Designing a minibinder for a Montyvirus helix-turn-helix DNA binding domain protein

The surface that the binder covers on this Montyvirus protein is built from helices. It offers a long, leucine-rich patch, an exposed tryptophan and histidine, and a scattering of charged side chains. The 92-residue minibinder meets it mainly with its second and third helices.

Target sequence: MSEQTTQEEIYQELARLRTAATEVRKLYSKVIDLRDASERLRVYPEINDNDWLRITTGAAYAHLDNGRKLLRDLYEELDNKVKELRP

Starting binder sequence: DEELREFIEEIAENRDDEEFPEYASVILEQMQAIFLYKLKNASTEKKDTYIDMYAKYVDLLEFALEGPDPDDFREAVVEVIEEVFEILEDED

Computed backbone of the complex, before any changes:
Amino acid sequence: MSEQTTQEEIYQELARLRTAATEVRKLYSKVIDLRDASERLRVYPEINDNDWLRITTGAAYAHLDNGRKLLRDLYEELDNKVKELRP
Amino acid sequence: DEELREFIEEIAENRDDEEFPEYASVILEQMQAIFLYKLKNASTEKKDTYIDMYAKYVDLLEFALEGPDPDDFREAVVEVIEEVFEILEDED
């Protein structure tokens, strides 16, 4: 009973970790695509001559690149935790 | 965390329309810092919630890159802030 409950808790944690890792991987891919898109937009006069677009595309690039680094580190953390729980 | 949340809320409520592009940059920076901090330090049980929270922020950045009308962007920012505050209040 107690050991079976503990194994069930471990299995649930593994499922949660794997779900989280999958969502992080999806988000990581989207963040990369958006970062690259924001970089391409910054060369257009329509963006650079518009204060709104210039400021927001510049801010978006920086934030997406920082997010990319953290999401990569988070994925590695989640993957390591999965390995620790699996025998 | 509560102090940063209050700071972002105050900025969002007190911004001037002429200065909104610069306030938008500050708001996005503060939201990024809070979301990444929460996501980095979240327990395994809370990871999914904070991943979803950060996904909302990424959607907001995607919206910003589409070149929305400033009023539409302001409304989107407020919606994300409200959703995040609701999540943070549930955290106790």

Every structure and every verdict on binding here comes from computation, and none from experiment. Each mutant is made from the current lead, initially the starting design, and compared with it. Substituted residues always belong to the binder, and the partners they touch belong to the target.

Mutant 1. What happens on changing valine 58 to isoleucine, leucine 61 to tyrosine and glutamate 62 to leucine? Val58 rests against target Leu27, Lys30 and Val31, and Leu61 against Ala60 and Leu64. Glu62 forms a salt bridge with Lys30 and touches Leu34. Result: Predicted binding is weaker, so the lead stays. Tyr61 adds a hydrogen bond to target His63, but Ile58 loses Leu27 and Leu62 cannot pair with Lys30. These losses may outweigh the gain.

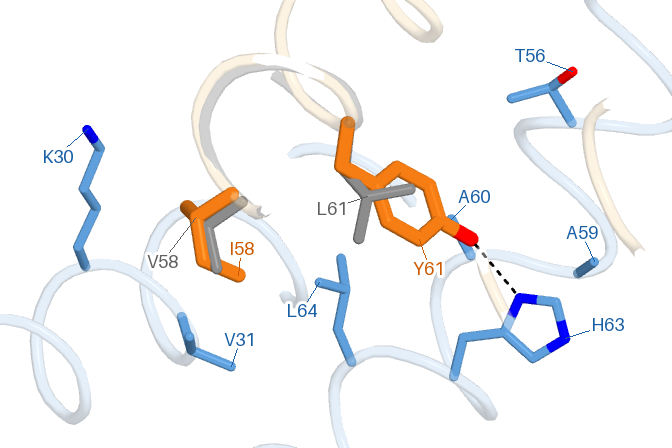
Leucine 61 to tyrosine and valine 58 to isoleucine, with old side chains gray, new ones orange and target residues, including Lys30, Val31 and His63, blue. In every panel, a dashed line is a polar contact in that particular model; the description keeps to bonds found in a majority of the models.

Mutant 2. How does the binder respond to phenylalanine 20 to leucine, glutamate 62 to aspartate and phenylalanine 73 to isoleucine? Both phenylalanines lie against target Trp52, while Glu62 pairs with Lys30. Result: The mutant falls far behind in the prediction, with no reliable placement on the target. Aspartate may be too short for the salt bridge, and isoleucine may cover Trp52 poorly from position 73.

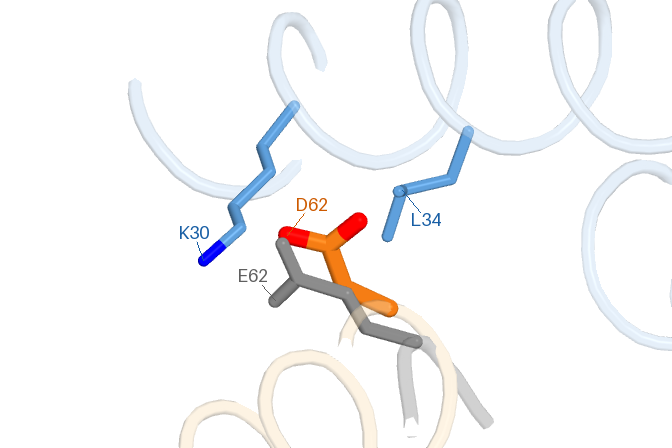
Glutamate 62 to aspartate, beside target Lys30 and Leu34.

Mutant 3. What follows from isoleucine 51 to asparagine and leucine 65 to arginine? Ile51 contacts target Ala20 and Val24, and Leu65 sits among Leu34, Ser38, Leu41, Thr57 and Ala60. Result: The pair is predicted to be very harmful, and the model cannot settle on a complex. Both substitutions put polar groups into largely nonpolar surroundings, where shedding water is probably costly.

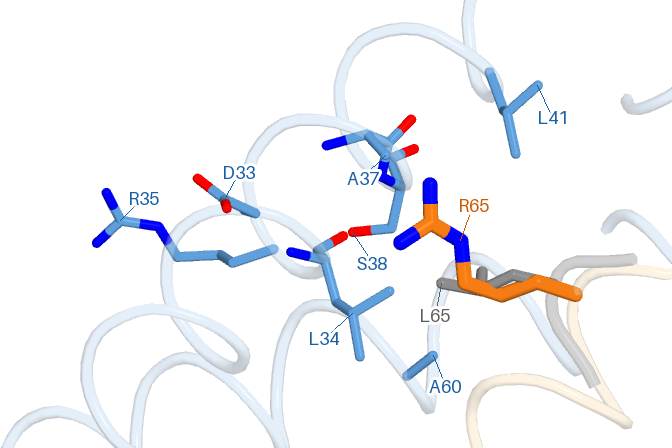
Leucine 65 to arginine, overlaid on the lead's pose near target Leu34, Ser38 and Leu41.

Mutant 4. What is the effect of phenylalanine 20 to tyrosine, valine 58 to glutamate and aspartate 59 to glutamate? Phe20 touches target Trp52, Val58 meets Leu27, Lys30 and Val31, and Asp59 pairs with Lys30. Result: Predicted binding is much weaker, and the binder's position becomes uncertain. Glu58 is a plausible culprit, since it brings a charge to a spot flanked by leucine and valine.

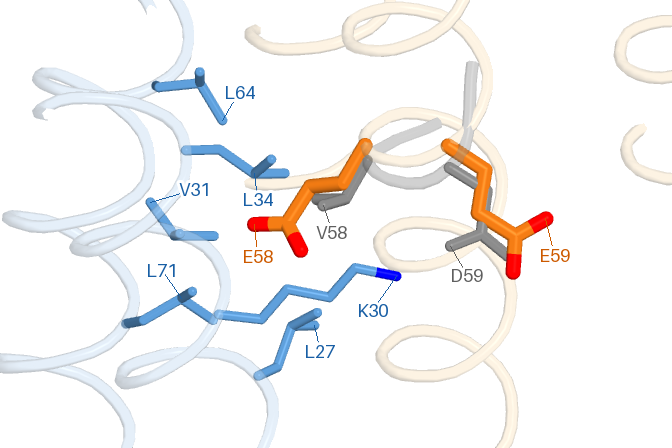
Valine 58 to glutamate and aspartate 59 to glutamate, overlaid on the lead's pose near target Leu27, Lys30 and Val31.

Mutant 5. What about aspartate 48 to tryptophan with glutamate 62 to lysine? Asp48 only grazes target Arg16 and Ala20, and Glu62 pairs with Lys30. Result: These substitutions are expected to hurt badly, and no dependable complex emerges. Lys62 would turn attraction to Lys30 into repulsion, and the bulky tryptophan may add crowding.

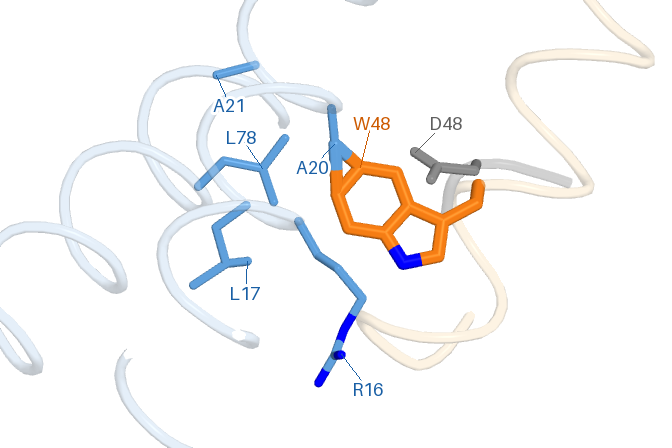
Aspartate 48 to tryptophan, near target Arg16, Leu17 and Ala20.

Mutant 6. How do alanine 55 to glycine and tyrosine 57 to phenylalanine fare? Ala55 lies against target Leu27, and Tyr57 brushes His63. Result: The pair is predicted to be harmless but no improvement, so it is not kept. Gly55 retains only a faint contact with Leu27, Phe57 still brushes His63, and binder Ile51 picks up target Glu23. The lost methyl and hydroxyl groups apparently contribute little.

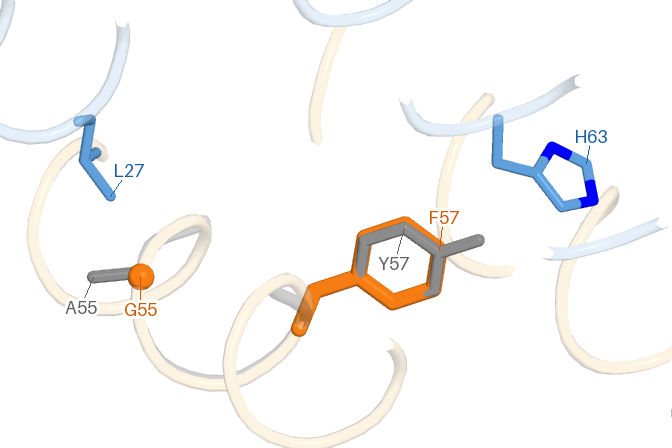
Alanine 55 to glycine and tyrosine 57 to phenylalanine, with target Leu27 and His63.

Mutant 7. What comes of leucine 36 to phenylalanine, leucine 39 to valine and lysine 47 to glycine? Leu36 touches target Gly67 and Leu70, and Leu39 touches Leu70 and Leu74. Lys47 lies along Leu74 and pairs with Glu77. Result: Predicted binding is about unchanged, and the lead stays. Phe36 keeps Leu70 and Val39 keeps Leu74, but the salt bridge disappears, as does binder Phe20's packing on Trp52. New contacts may compensate: binder Thr44 makes a backbone hydrogen bond with target Arg16, and binder Leu61 reaches His63.

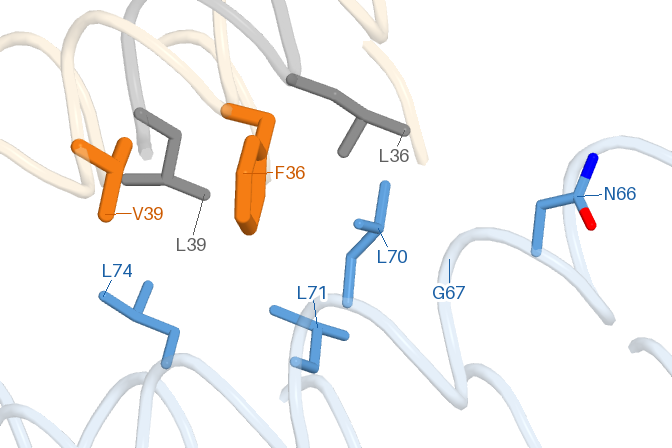
Leucine 36 to phenylalanine and leucine 39 to valine, facing target Gly67, Leu70 and Leu74.

Mutant 8. What happens with leucine 61 to phenylalanine, glutamate 62 to leucine and phenylalanine 73 to tyrosine? Leu61 meets target Ala60 and Leu64, Glu62 meets Lys30 and Leu34, and Phe73 meets Trp52. Result: The mutant comes out far behind in the prediction and lacks a trustworthy pose. As in mutant 1, a ring at 61 accompanies loss of the charge at 62. The steeper fall could reflect the hydroxyl added at 73 or the different ring at 61.

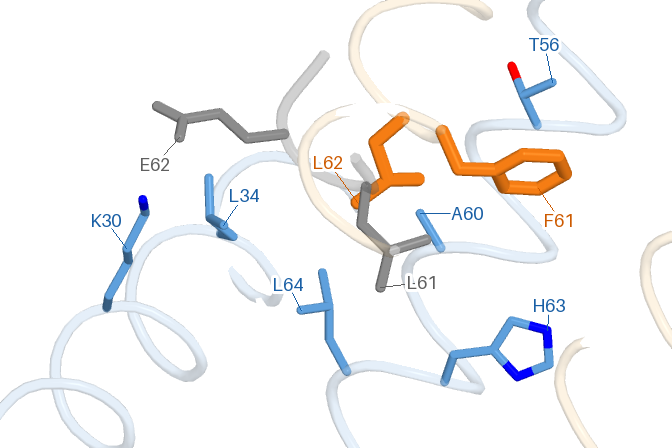
Glutamate 62 to leucine and leucine 61 to phenylalanine, overlaid on the lead's pose near target Lys30, Leu34 and Leu64.

Mutant 9. Where do leucine 36 to methionine, lysine 47 to tyrosine and glutamate 62 to phenylalanine leave the binder? Leu36 contacts target Gly67 and Leu70, while Lys47 and Glu62 pair with Glu77 and Lys30 respectively. Result: The set is predicted to be harmful, with the binding mode left unresolved. Mutant 7 tolerates changes at 36 and 47, so suspicion falls on losing Glu62, although tyrosine's bulk could also matter.

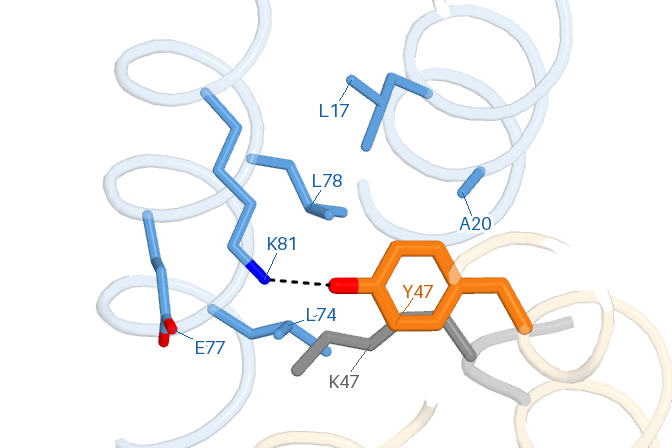
Lysine 47 to tyrosine, near target Leu74, Glu77 and Lys81.

Mutant 10. What do glutamine 32 to alanine, lysine 40 to arginine and glycine 67 to glutamine do? Gln32 lies against target His63 and hydrogen bonds to its backbone. Lys40 touches Leu70, and the binder's loop residue Gly67 skims Leu53. Result: Predicted binding is weaker, and the docking is uncertain. Alanine cannot make that side-chain hydrogen bond, and replacing a flexible glycine may strain the loop.

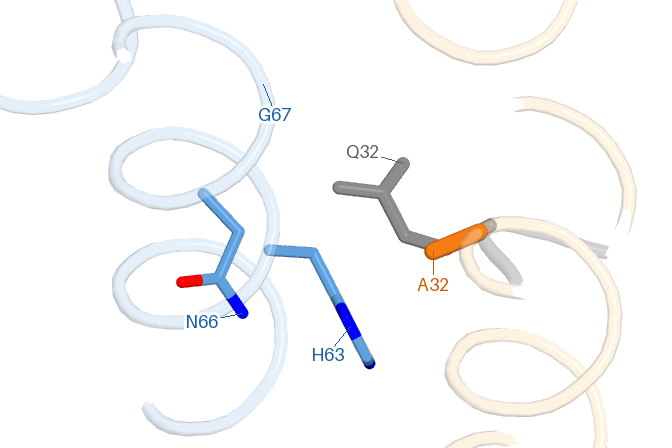
Glutamine 32 to alanine, beside target His63, Asn66 and Gly67.

Mutant 11. How does the binder take aspartate 48 to glutamate and proline 68 to arginine? Asp48 lightly touches target Arg16 and Ala20, and Pro68 lightly touches Trp52. Result: The substitutions are expected to hurt. Glu48 now grazes Thr19, and Arg68 still grazes Trp52. Such faint contacts do not explain the decline, though losing proline might loosen the binder's loop.

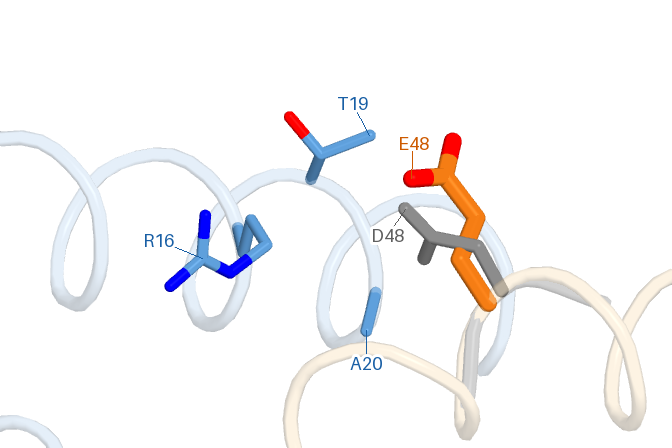
Aspartate 48 to glutamate, near target Arg16, Thr19 and Ala20.

Mutant 12. What follows from leucine 28 to phenylalanine, tyrosine 57 to aspartate and phenylalanine 73 to tyrosine? Leu28 and Tyr57 sit at the fringe of target His63, and Phe73 rests on Trp52. Result: Predicted binding is far weaker, with no clear arrangement of the two proteins. Tyr73 may suit Trp52 poorly, or the changes at 28 and 57 may disturb the binder's own helix packing.

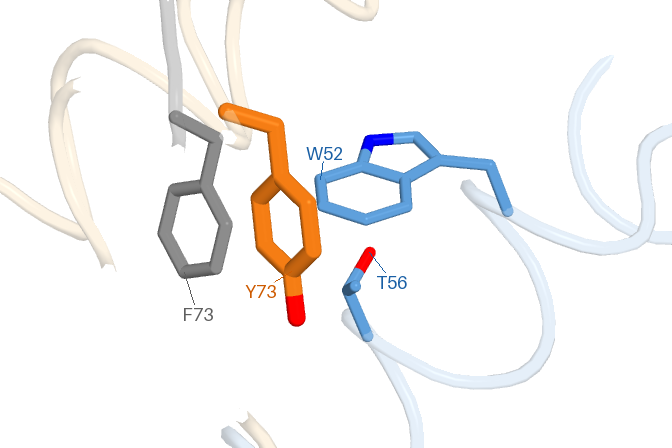
Phenylalanine 73 to tyrosine, overlaid on the lead's pose near target Trp52 and Thr56.

Mutant 13. What about tyrosine 57 to leucine with leucine 65 to alanine? Tyr57 brushes target His63, and Leu65 fills the pocket lined by Leu34, Leu41 and their neighbors. Result: The prediction puts this mutant far behind and cannot place it reliably. Alanine probably leaves the pocket underfilled, though the loss of the ring at 57 may contribute.

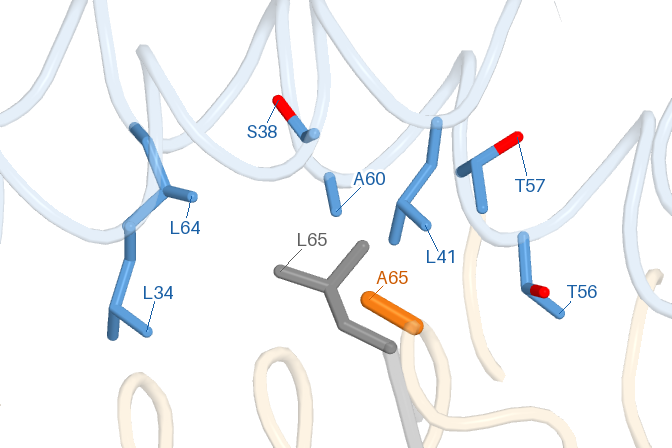
Leucine 65 to alanine, overlaid on the lead's pose among target Leu34, Leu41 and Ala60.

Mutant 14. How do leucine 28 to serine, leucine 39 to tryptophan and phenylalanine 73 to isoleucine fare? Leu28 skims target His63, Leu39 contacts Leu70 and Leu74, and Phe73 contacts Trp52. Result: Together they are predicted to be very harmful, and no convincing complex forms. Tryptophan may be too large for a site that accepts leucine or valine, and position 73 again loses its ring.

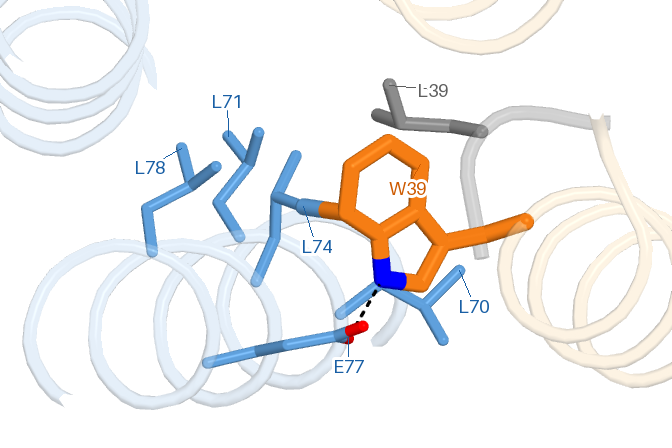
Leucine 39 to tryptophan, facing target Leu70, Leu71 and Leu74.

Mutant 15. What is the effect of leucine 28 to lysine, glutamine 32 to arginine and glutamate 45 to asparagine? Leu28 grazes target His63, Gln32 hydrogen bonds to that residue's backbone, and Glu45 grazes Arg16. Result: Predicted binding is much weaker, and the pose is in doubt. Long, positively charged side chains clustered beside His63 may disrupt the fit that glutamine provides.

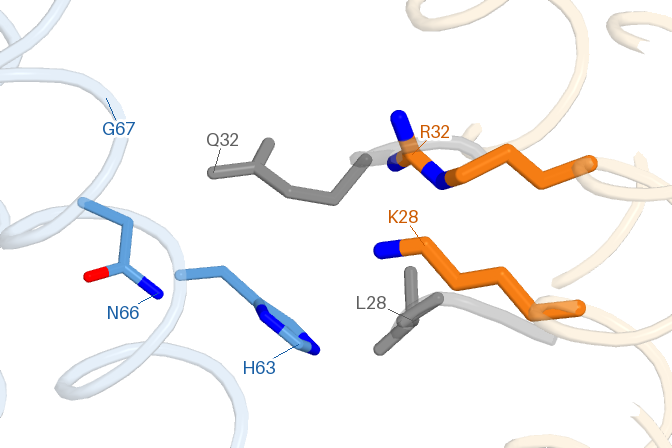
Glutamine 32 to arginine and leucine 28 to lysine, overlaid on the lead's pose near target His63 and Asn66.

Mutant 16. What comes of lysine 46 to glutamine and aspartate 48 to glutamine? Lys46 has no consistent target partner, and Asp48 only skims Arg16 and Ala20. Result: The mutant comes out ahead in the prediction and becomes the current lead. Gln46 still has no steady partner, while Gln48 lightly touches Thr19, Ala20 and Glu23. A neutral amide may sit more comfortably near Glu23 than an acid does, which would fit mutant 11, but neither substitution is tested alone. The gain comes despite binder Lys47 now lying close to the like-charged target Lys81.

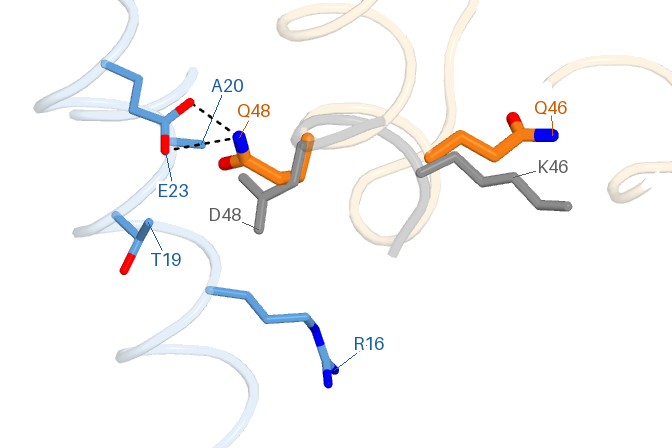
Aspartate 48 to glutamine and lysine 46 to glutamine, with target Arg16, Thr19, Ala20 and Glu23.

Mutant 17. What happens on changing alanine 55 to valine, valine 58 to glutamate and leucine 65 to isoleucine? Ala55 and Val58 share target Leu27, Val58 also meets Lys30 and Val31, and Leu65 occupies the pocket by Leu41. Result: The set is expected to hurt severely and yields no credible pose, so mutant 16 remains the lead. Glu58 again brings charge to a greasy patch, and the beta-branched side chains at 55 and 65 may fit the helix and its contacts poorly.

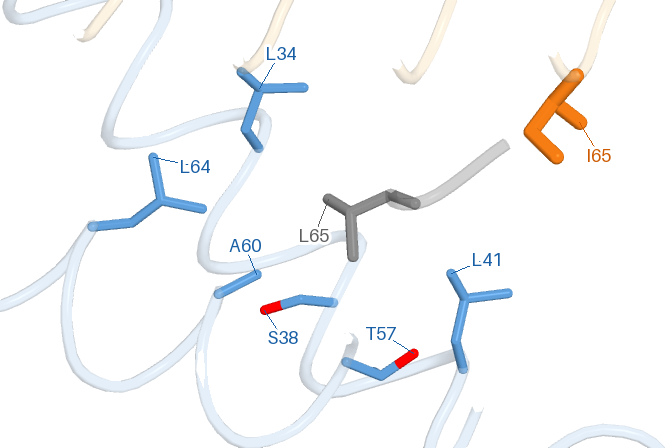
Leucine 65 to isoleucine, overlaid on the lead's pose among target Leu34, Ser38 and Leu41.

Mutant 18. What do phenylalanine 20 to leucine, aspartate 52 to lysine and alanine 64 to threonine do? Phe20 lies against target Trp52, Asp52 has no steady partner, and Ala64 just reaches Thr56. Result: Predicted binding is much stronger, and this becomes the current lead. Thr64 now packs against Thr56, while Leu20 only brushes Trp52 and Lys52 finds no lasting partner. Binder Pro21, Gln48 and Leu61 gain packing with target Ile55, Ala20 and His63 respectively. Threonine may fill a small gap and leucine may let the binder settle closer, but the credit cannot be divided. The presence of Leu20 here suggests that mutant 2 suffers from its other substitutions.

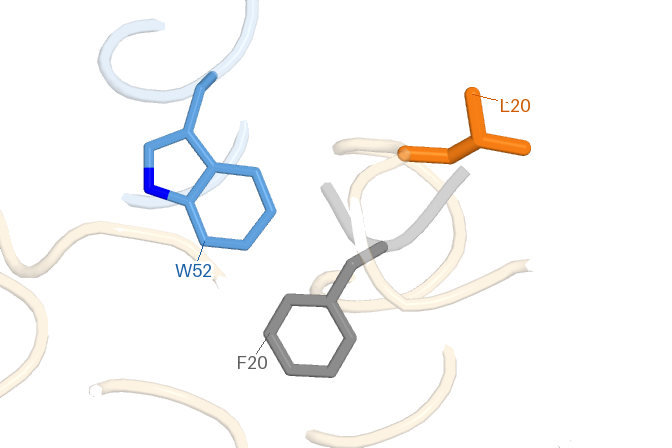
Phenylalanine 20 to leucine, beside target Trp52.

The best design overall is mutant 18, which carries Leu20, Gln46, Gln48, Lys52 and Thr64. It has a confidently modelled interface and is far ahead of the starting design in the prediction.

Final binder sequence: DEELREFIEEIAENRDDEELPEYASVILEQMQAIFLYKLKNASTEQKQTYIKMYAKYVDLLEFTLEGPDPDDFREAVVEVIEEVFEILEDED

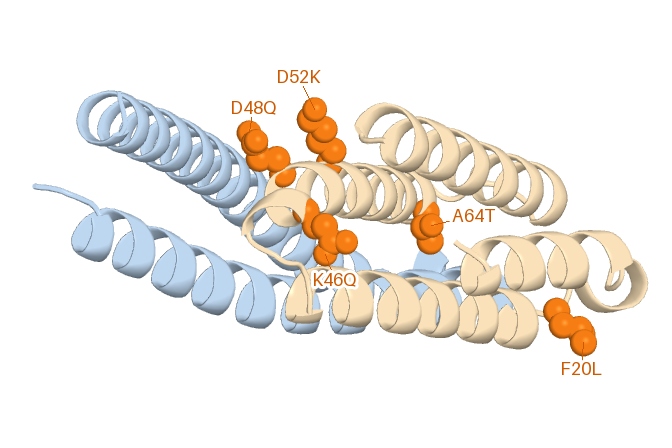
The whole final complex, with the target pale blue, the binder pale orange and side chains that differ from the start as orange spheres.

What does this target want from a binder? Since substitutions are always tested in groups, lessons about single positions remain inferences. The predictions favor a nonpolar stripe along the binder's third helix: Ile51 against target Ala20 and Val24, Tyr54 against Leu27 and Leu71, Val58 against Leu27 and Val31, Leu61 against Ala60 and Leu64, and Leu65 in the pocket by Leu41. On the second helix, moderately sized hydrophobic residues at 36 and 39 cover target Leu70 and Leu74, and binder Pro21 and Phe73 meet target Trp52.

Among polar contacts, the predictions favor binder Glu62, alongside Asp59, at target Lys30, and binder Gln32 at the His63 backbone. Binder Lys47's salt bridge and the ring at 20 appear more negotiable. Both gains come from changes around the rim, including glutamine at 48 and threonine at 64. The predictions argue against polar or charged side chains at 51, 58 and 65, great bulk at 39, and replacing Gln32, Glu62, Leu65 or Phe73.